Student: The target is a DUF4367 domain-containing protein from Eubacteriales, with this sequence: MVLMTTLSLPIALAQQGTAIGLPSPIFEATAEEAAKASGTFGAKLPEGAMDISYSYIKGKDRPVIFQVIFTWEEAKCSIRVFKGTQIEDLSGMFYPWAYDEEITIGVYPSHVMYNEGEVGVVIWYDEHNELVYNASIEGDVTLEKLMDLAIVNTK

The starting minibinder is: QFAFDLEYQLDVAEDQVEKAKDKEEVEEIFENLLEFIVDVLKDKGNDKLLEKLQKIFEKAEEKFLEKAKDKEEAVKRVEELIKEVFKKLKR

In silico complex, binder last:
Amino acid sequence: MVLMTTLSLPIALAQQGTAIGLPSPIFEATAEEAAKASGTFGAKLPEGAMDISYSYIKGKDRPVIFQVIFTWEEAKCSIRVFKGTQIEDLSGMFYPWAYDEEITIGVYPSHVMYNEGEVGVVIWYDEHNELVYNASIEGDVTLEKLMDLAIVNTK
Amino acid sequence: QFAFDLEYQLDVAEDQVEKAKDKEEVEEIFENLLEFIVDVLKDKGNDKLLEKLQKIFEKAEEKFLEKAKDKEEAVKRVEELIKEVFKKLKR
């Protein structure tokens, strides 16, 4: 077999978002199982959240991440929560951001990054509990929607 | 999915290499990881990250065509790929 072009995405890749032949770092779970695995309290969801699924994401020498994925305001959203001591981006989103600001939400140091109408992330740090939150929206994102996800989880 | 867990997947690959029985298993892990990283970058359209990783992928393809002599050499190739990808992700 000639291998010069075999590293382009072969048709044999059957599952999107995971590596064929490697275990997934993502473990489907109940909310309670994911909160326990991550050492967090999980996350609160906004009113009207649908298609809710929970998981935790586990690696090596990294925080275990609580994850909830849901549909809200006709956009695909996620909230990730993990132990930490500073703002940290573990959202898995690697975009050049048109809007990128450090702000304060309530009493929490925060970081908001988004391309309006396309994709966005808000990150905040709860110093008291040593928890870091990453909330993401794929779709019709606005600053207000990102802030709403944070506000639900800051009370 | 839209939000990929590339760093965590790289951790899984590193663990798998450490547990591999022989160089053939390590070479399979290397091939699968490279295909995964390429898939992630092409499907998400992040042109800047794609450019950052392009040379890493070109080097990895060259090394993939060159069969490892033993397990230790194969492990070094996977660790090298992982290290270079982490280096680019930290920015």

Tutor: The structures here are computed rather than measured, so every effect on binding is a prediction.

Student: Binder Phe2, in the N-terminal loop, rests against target Met93 and Glu138. What does F2N do?

Tutor: It is predicted to be advantageous and becomes the running best. Asn2 keeps only the Glu138 contact, and as the binder shifts, its Lys44 reaches target Phe94. A small polar amide may suit an acidic neighbor better than a ring does.

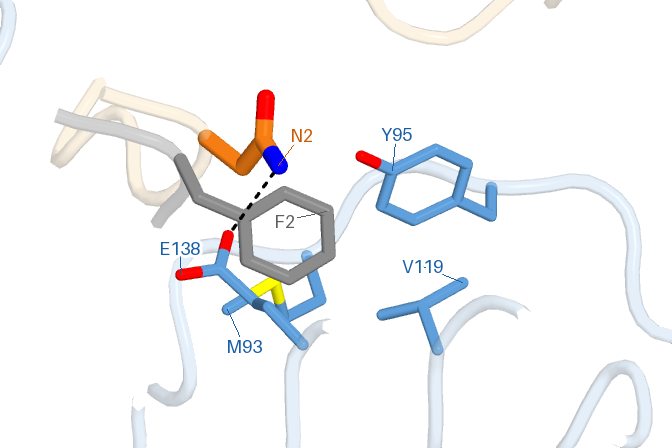
F2N near target Met93, Tyr95 and Glu138, with the old side chain gray, the new one orange and target residues blue. Throughout, dashed lines are the polar contacts of just the one model drawn; the discussion ignores those that don't recur across predictions.

Student: What about E14Q, in helix 1, where the glutamate forms a salt bridge with target Lys60?

Tutor: The prediction is damaging. Gln14 only grazes Lys60, which pairs with binder Glu18 instead. Losing the charge is a likely cause.

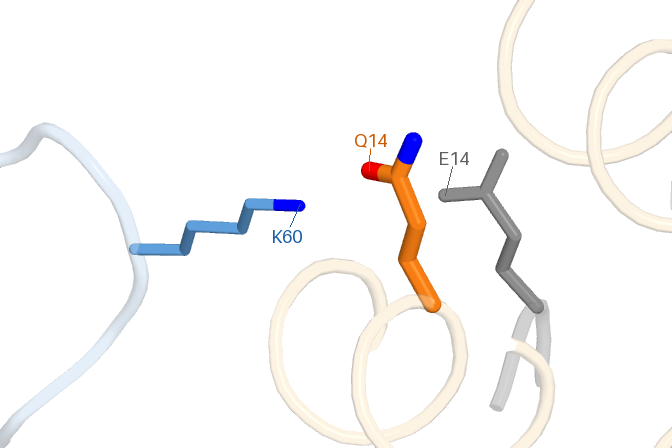
E14Q beside target Lys60.

Student: Binder Phe4, in the loop, touches target Gly17 and makes a backbone hydrogen bond with Gly92. How does F4M fare?

Tutor: It is predicted to be damaging. Met4 lies against target Ile57, Ile65, Arg80 and Leu90, but the binder moves, and its Leu6 leaves target Phe94. The new packing apparently does not repay the disturbance.

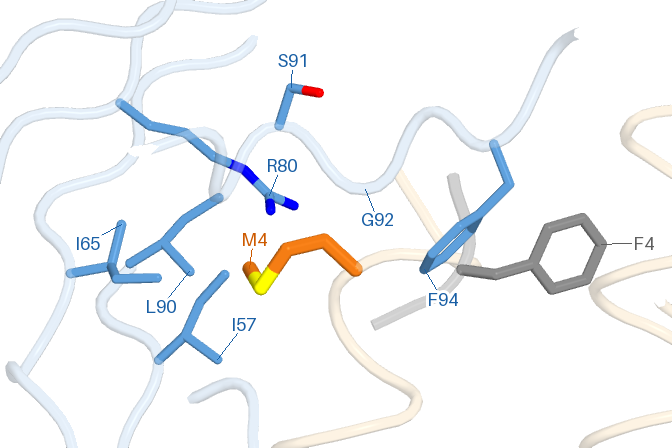
F4M among target Ile57, Ile65, Arg80, Leu90 and Gly92.

Student: And L89D? That helix 4 leucine just brushes target Phe94.

Tutor: This substitution is expected to be damaging. Asp89 finds no stable partner, and binder Asn46 loses its hydrogen bond to the backbone of target Phe94. A carboxylate probably fits poorly at the edge of a hydrophobic patch.

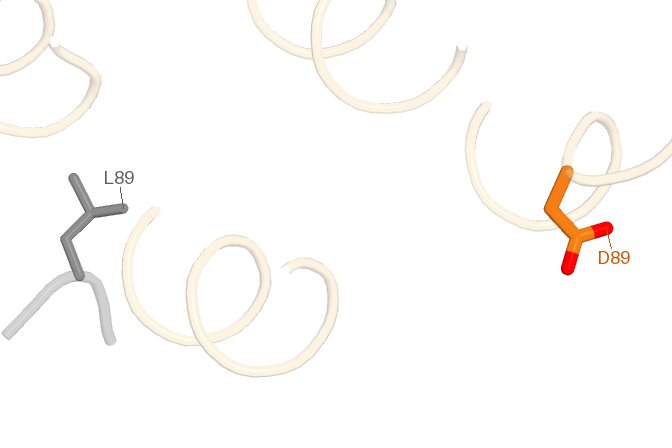
L89D, with the old binder laid onto the new pose and no target residue near enough to draw.

Student: Binder Ala3, in the loop, lightly touches target Gly17, Arg80, Ser91 to Met93, and Glu138. What happens with A3V?

Tutor: The variant is predicted to be damaging. Val3 presses on Arg80, and the binder shifts, losing contacts with target Thr18 and Ala19. A branched side chain may be too bulky here.

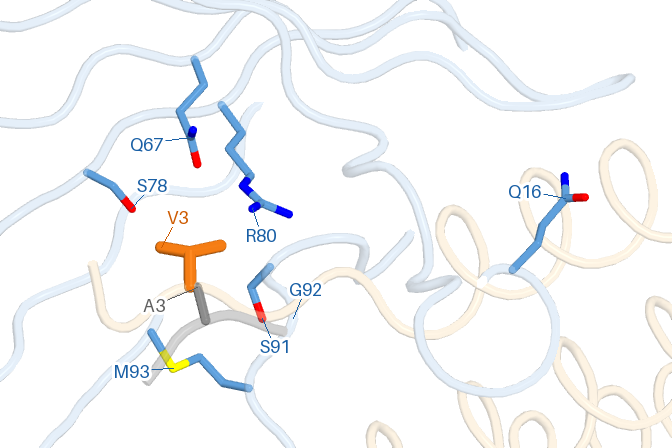
A3V near target Arg80, Ser91, Gly92 and Met93.

Student: How about N32F with G45I? Asn32, in helix 2, skims target Ile20, and Gly45, in a loop, skims target Pro96.

Tutor: Together they are predicted to be damaging. Phe32 packs against Ile20 and Ile45 against target Phe94, while binder Lys44 loses Phe94. The added bulk may displace existing contacts, but neither substitution can be singled out.

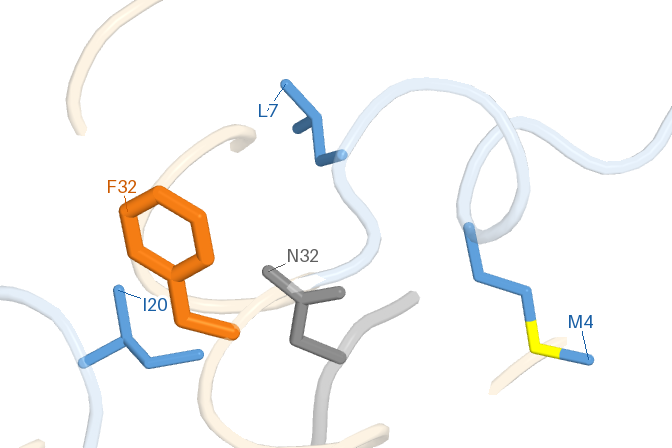
N32F near target Met4, Leu7 and Ile20.

Student: What of F4K with E28D? Phe4 sits at target Gly17 and Gly92, while Glu28, in helix 2, has no lasting target contact.

Tutor: This pair is damaging in the prediction. Lys4 hardly reaches Gly92, Asp28 stays unengaged, and contacts with target Ala19 and Leu22 are lost. Removing the ring is the likelier cause, though it is not isolated.

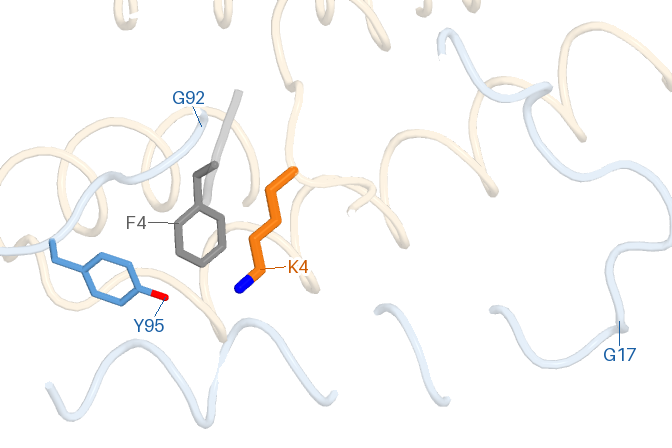
F4K near target Gly17, Gly92 and Tyr95.

Student: Binder Glu7, in helix 1, lies against target Arg62. How does E7D compare?

Tutor: It is predicted to be damaging. Asp7 only brushes target Arg62, Leu90 and Phe94, and binder Phe4 loses its bond to Gly92. The charge is unchanged, so reach may matter.

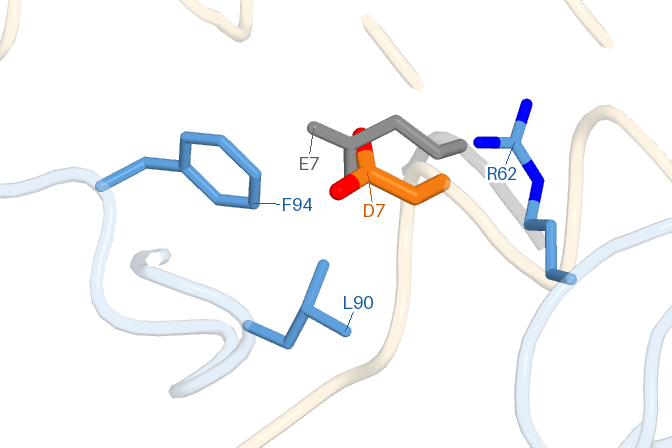
E7D near target Arg62, Leu90 and Phe94.

Student: What if E14H replaces the glutamate paired with target Lys60?

Tutor: The expected effect is damaging. His14 makes only glancing contact with Lys60. Like glutamine, histidine lacks a negative charge, which suggests that the salt bridge is useful.

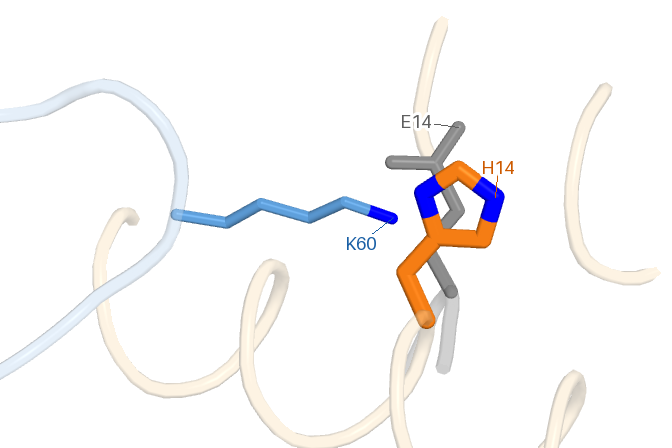
E14H beside target Lys60.

Student: Binder Gln9, in helix 1, touches target Ala19 and hydrogen-bonds to the backbones of Ala19 and Pro23. What does Q9D do?

Tutor: It is predicted to be damaging. Asp9 rests on target Pro25 with neither bond, and the binder shifts. Aspartate is shorter and cannot donate hydrogen bonds to backbone carbonyls, which probably explains the loss.

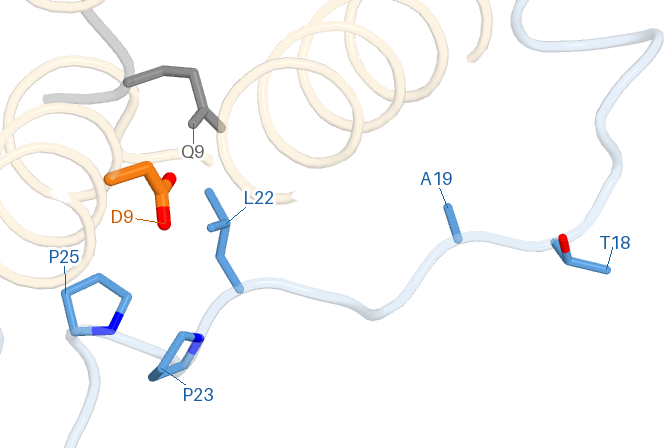
Q9D near target Ala19, Leu22, Pro23 and Pro25.

Student: Binder Asp11, in helix 1, contacts target Gly59, hydrogen-bonds to the Lys60 backbone and forms a salt bridge with Arg62. And D11P?

Tutor: That is predicted to be severely damaging, and the binder has no reliable placement on the target. Proline removes the carboxylate and probably distorts the helix too.

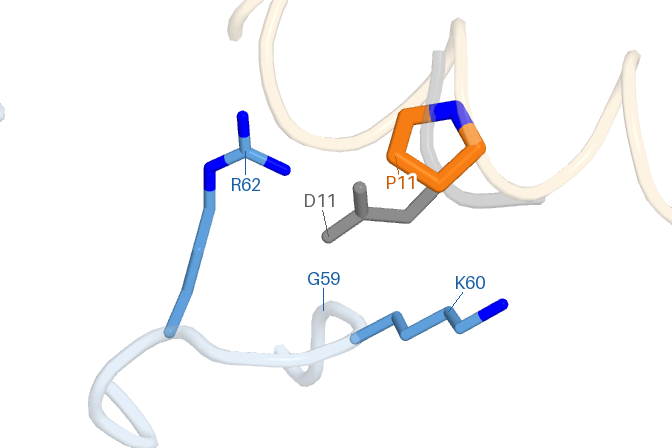
D11P with target Gly59, Lys60 and Arg62.

Student: What about E7Q with V40L? Glu7 lies on target Arg62, and Val40, in helix 2, has no consistent target partner.

Tutor: The combination is predicted to be damaging, so the running best still carries only F2N. Gln7 just skims target Arg62 and Leu90, and Leu40 remains unengaged. Lost attraction to the arginine could contribute, as could altered packing within the binder.

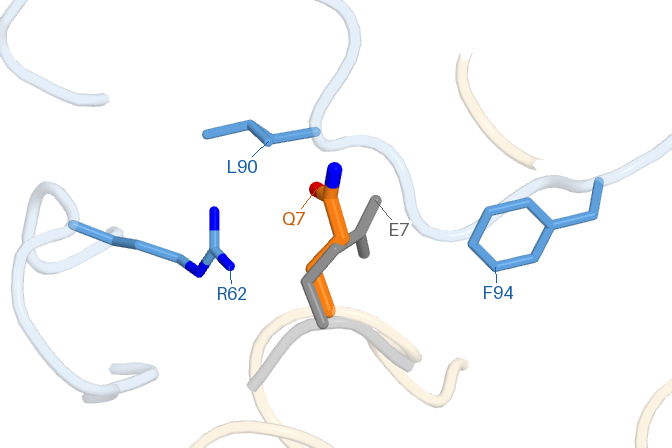
E7Q near target Arg62, Leu90 and Phe94.

Student: Binder Glu25, in helix 2, makes no regular contact with the target. How does E25F fare?

Tutor: The prediction is damaging. Phe25 reaches target Ile20, but the binder shifts, and its Phe36 leaves target Thr18 and Ala19. The new contact seems to come at the expense of old ones.

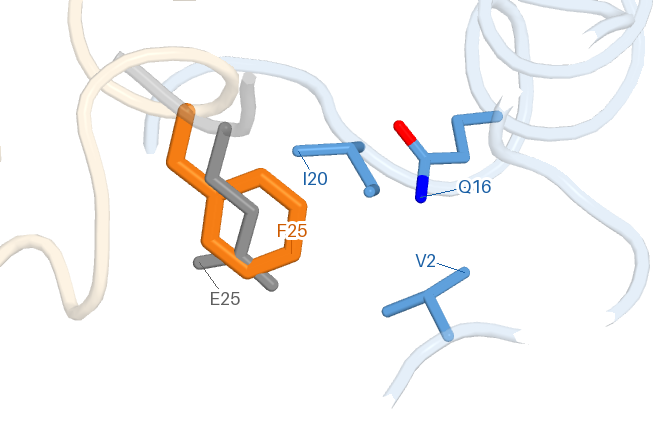
E25F near target Val2, Gln16 and Ile20.

Student: Binder Lys44, in helix 2, lies against target Phe94 and Tyr95. What does K44Q bring?

Tutor: It is predicted to be strongly advantageous and joins F2N in the running best. Gln44 packs along target Met93 to Tyr95 and hydrogen-bonds to the backbones of Phe94 and Tyr95. Binder Leu41 and Leu49 close on Phe94, and the Phe4 backbone trades target Gly92 for Arg80. An amide can both donate and accept hydrogen bonds, which probably suits this loop's exposed backbone.

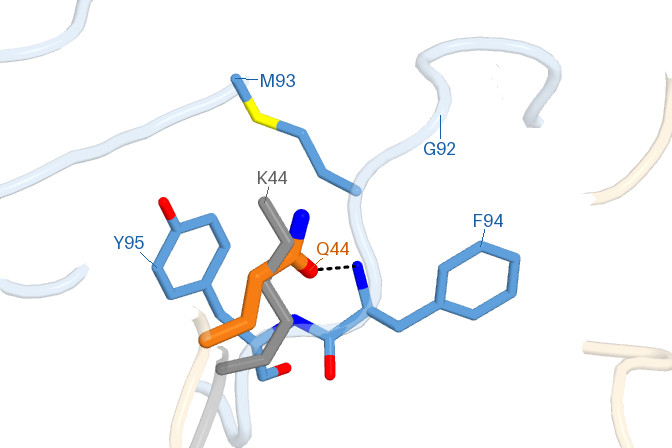
K44Q beside target Gly92, Met93, Phe94 and Tyr95.

Student: In the binder's N-terminal loop, Phe4 now touches target Gly17 and bonds through its backbone to Arg80, while Asp5 forms a salt bridge with Arg80. What happens with F4Y and D5S?

Tutor: The pair is predicted to be advantageous, and both enter the running best. Tyr4 keeps the backbone bond, packs against target Gly92, Met93, Tyr95 and Glu138, and hydrogen-bonds to the last two. Ser5 gives up the salt bridge and grazes target Pro25, Ile26 and Ile57. A ring with a polar tip may suit this mixed surface, but the credit cannot be divided.

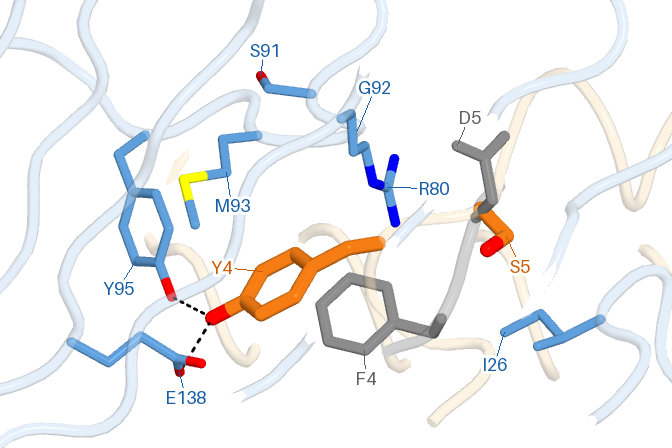
F4Y and D5S near target Ile26, Arg80, Met93, Tyr95 and Glu138.

Student: Binder Glu7 now only brushes target Arg62, Asp89, Leu90, Gly92 and Phe94. What about E7W?

Tutor: It is predicted to be damaging. Trp7 packs against Leu90 and Phe94, but binder Arg91 loses both Phe94 and its salt bridge with target Asp89. The large ring may crowd it out.

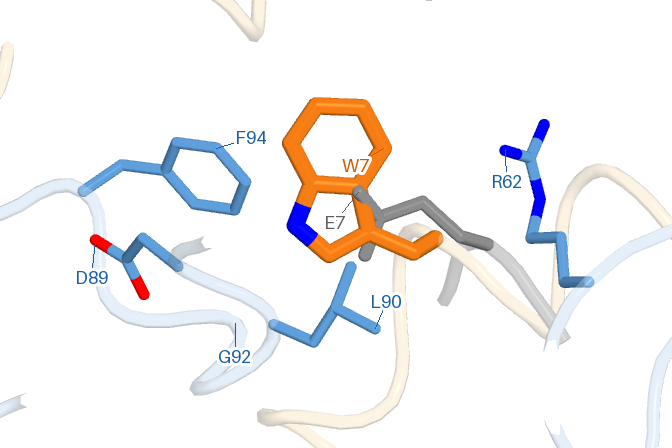
E7W near target Arg62, Asp89, Leu90 and Phe94.

Student: Which design is best overall?

Tutor: The one carrying F2N, F4Y, D5S and K44Q, which is predicted to be far better than the start and has a confidently modeled interface.

Its sequence is: QNAYSLEYQLDVAEDQVEKAKDKEEVEEIFENLLEFIVDVLKDQGNDKLLEKLQKIFEKAEEKFLEKAKDKEEAVKRVEELIKEVFKKLKR

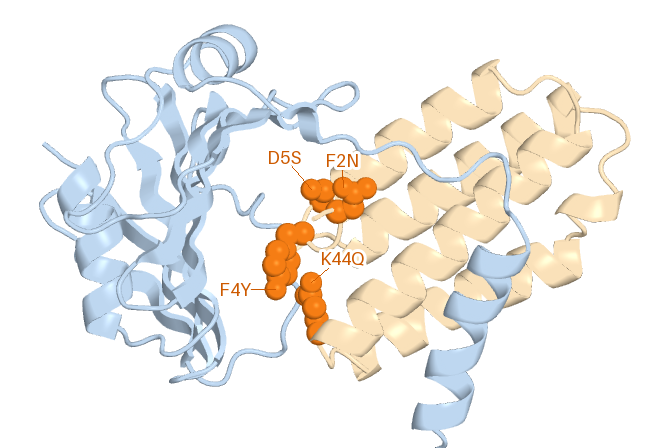
The final complex, with the target pale blue, the binder pale orange and the changed side chains as orange spheres.

Student: So what does this target want from a binder?

Tutor: The predictions favor hydrogen bonds to the backbone of the target's Gly92 to Tyr95 loop, supplied by the amides of binder Gln44 and Asn46, with binder leucines 6, 41, 49 and 89 around target Phe94. Near the binder's N-terminus, they favor Asn2 and the pairing of Tyr4 with Ser5.

Along binder helix 1, Tyr8 and Val12 cover target Pro25, with Tyr8 also reaching Ile57 and Ile65. The predictions favor keeping the amide of Gln9 for the target's Pro23 backbone, and acids at 11 and 14 near target Arg62 and Lys60. Glutamate at 7 beats each alternative tried.

They disfavor proline at binder position 11, aspartate at 9 or 89, and hydrophobic bulk added at 3, 7 or 25, where new packing comes with lost contacts elsewhere.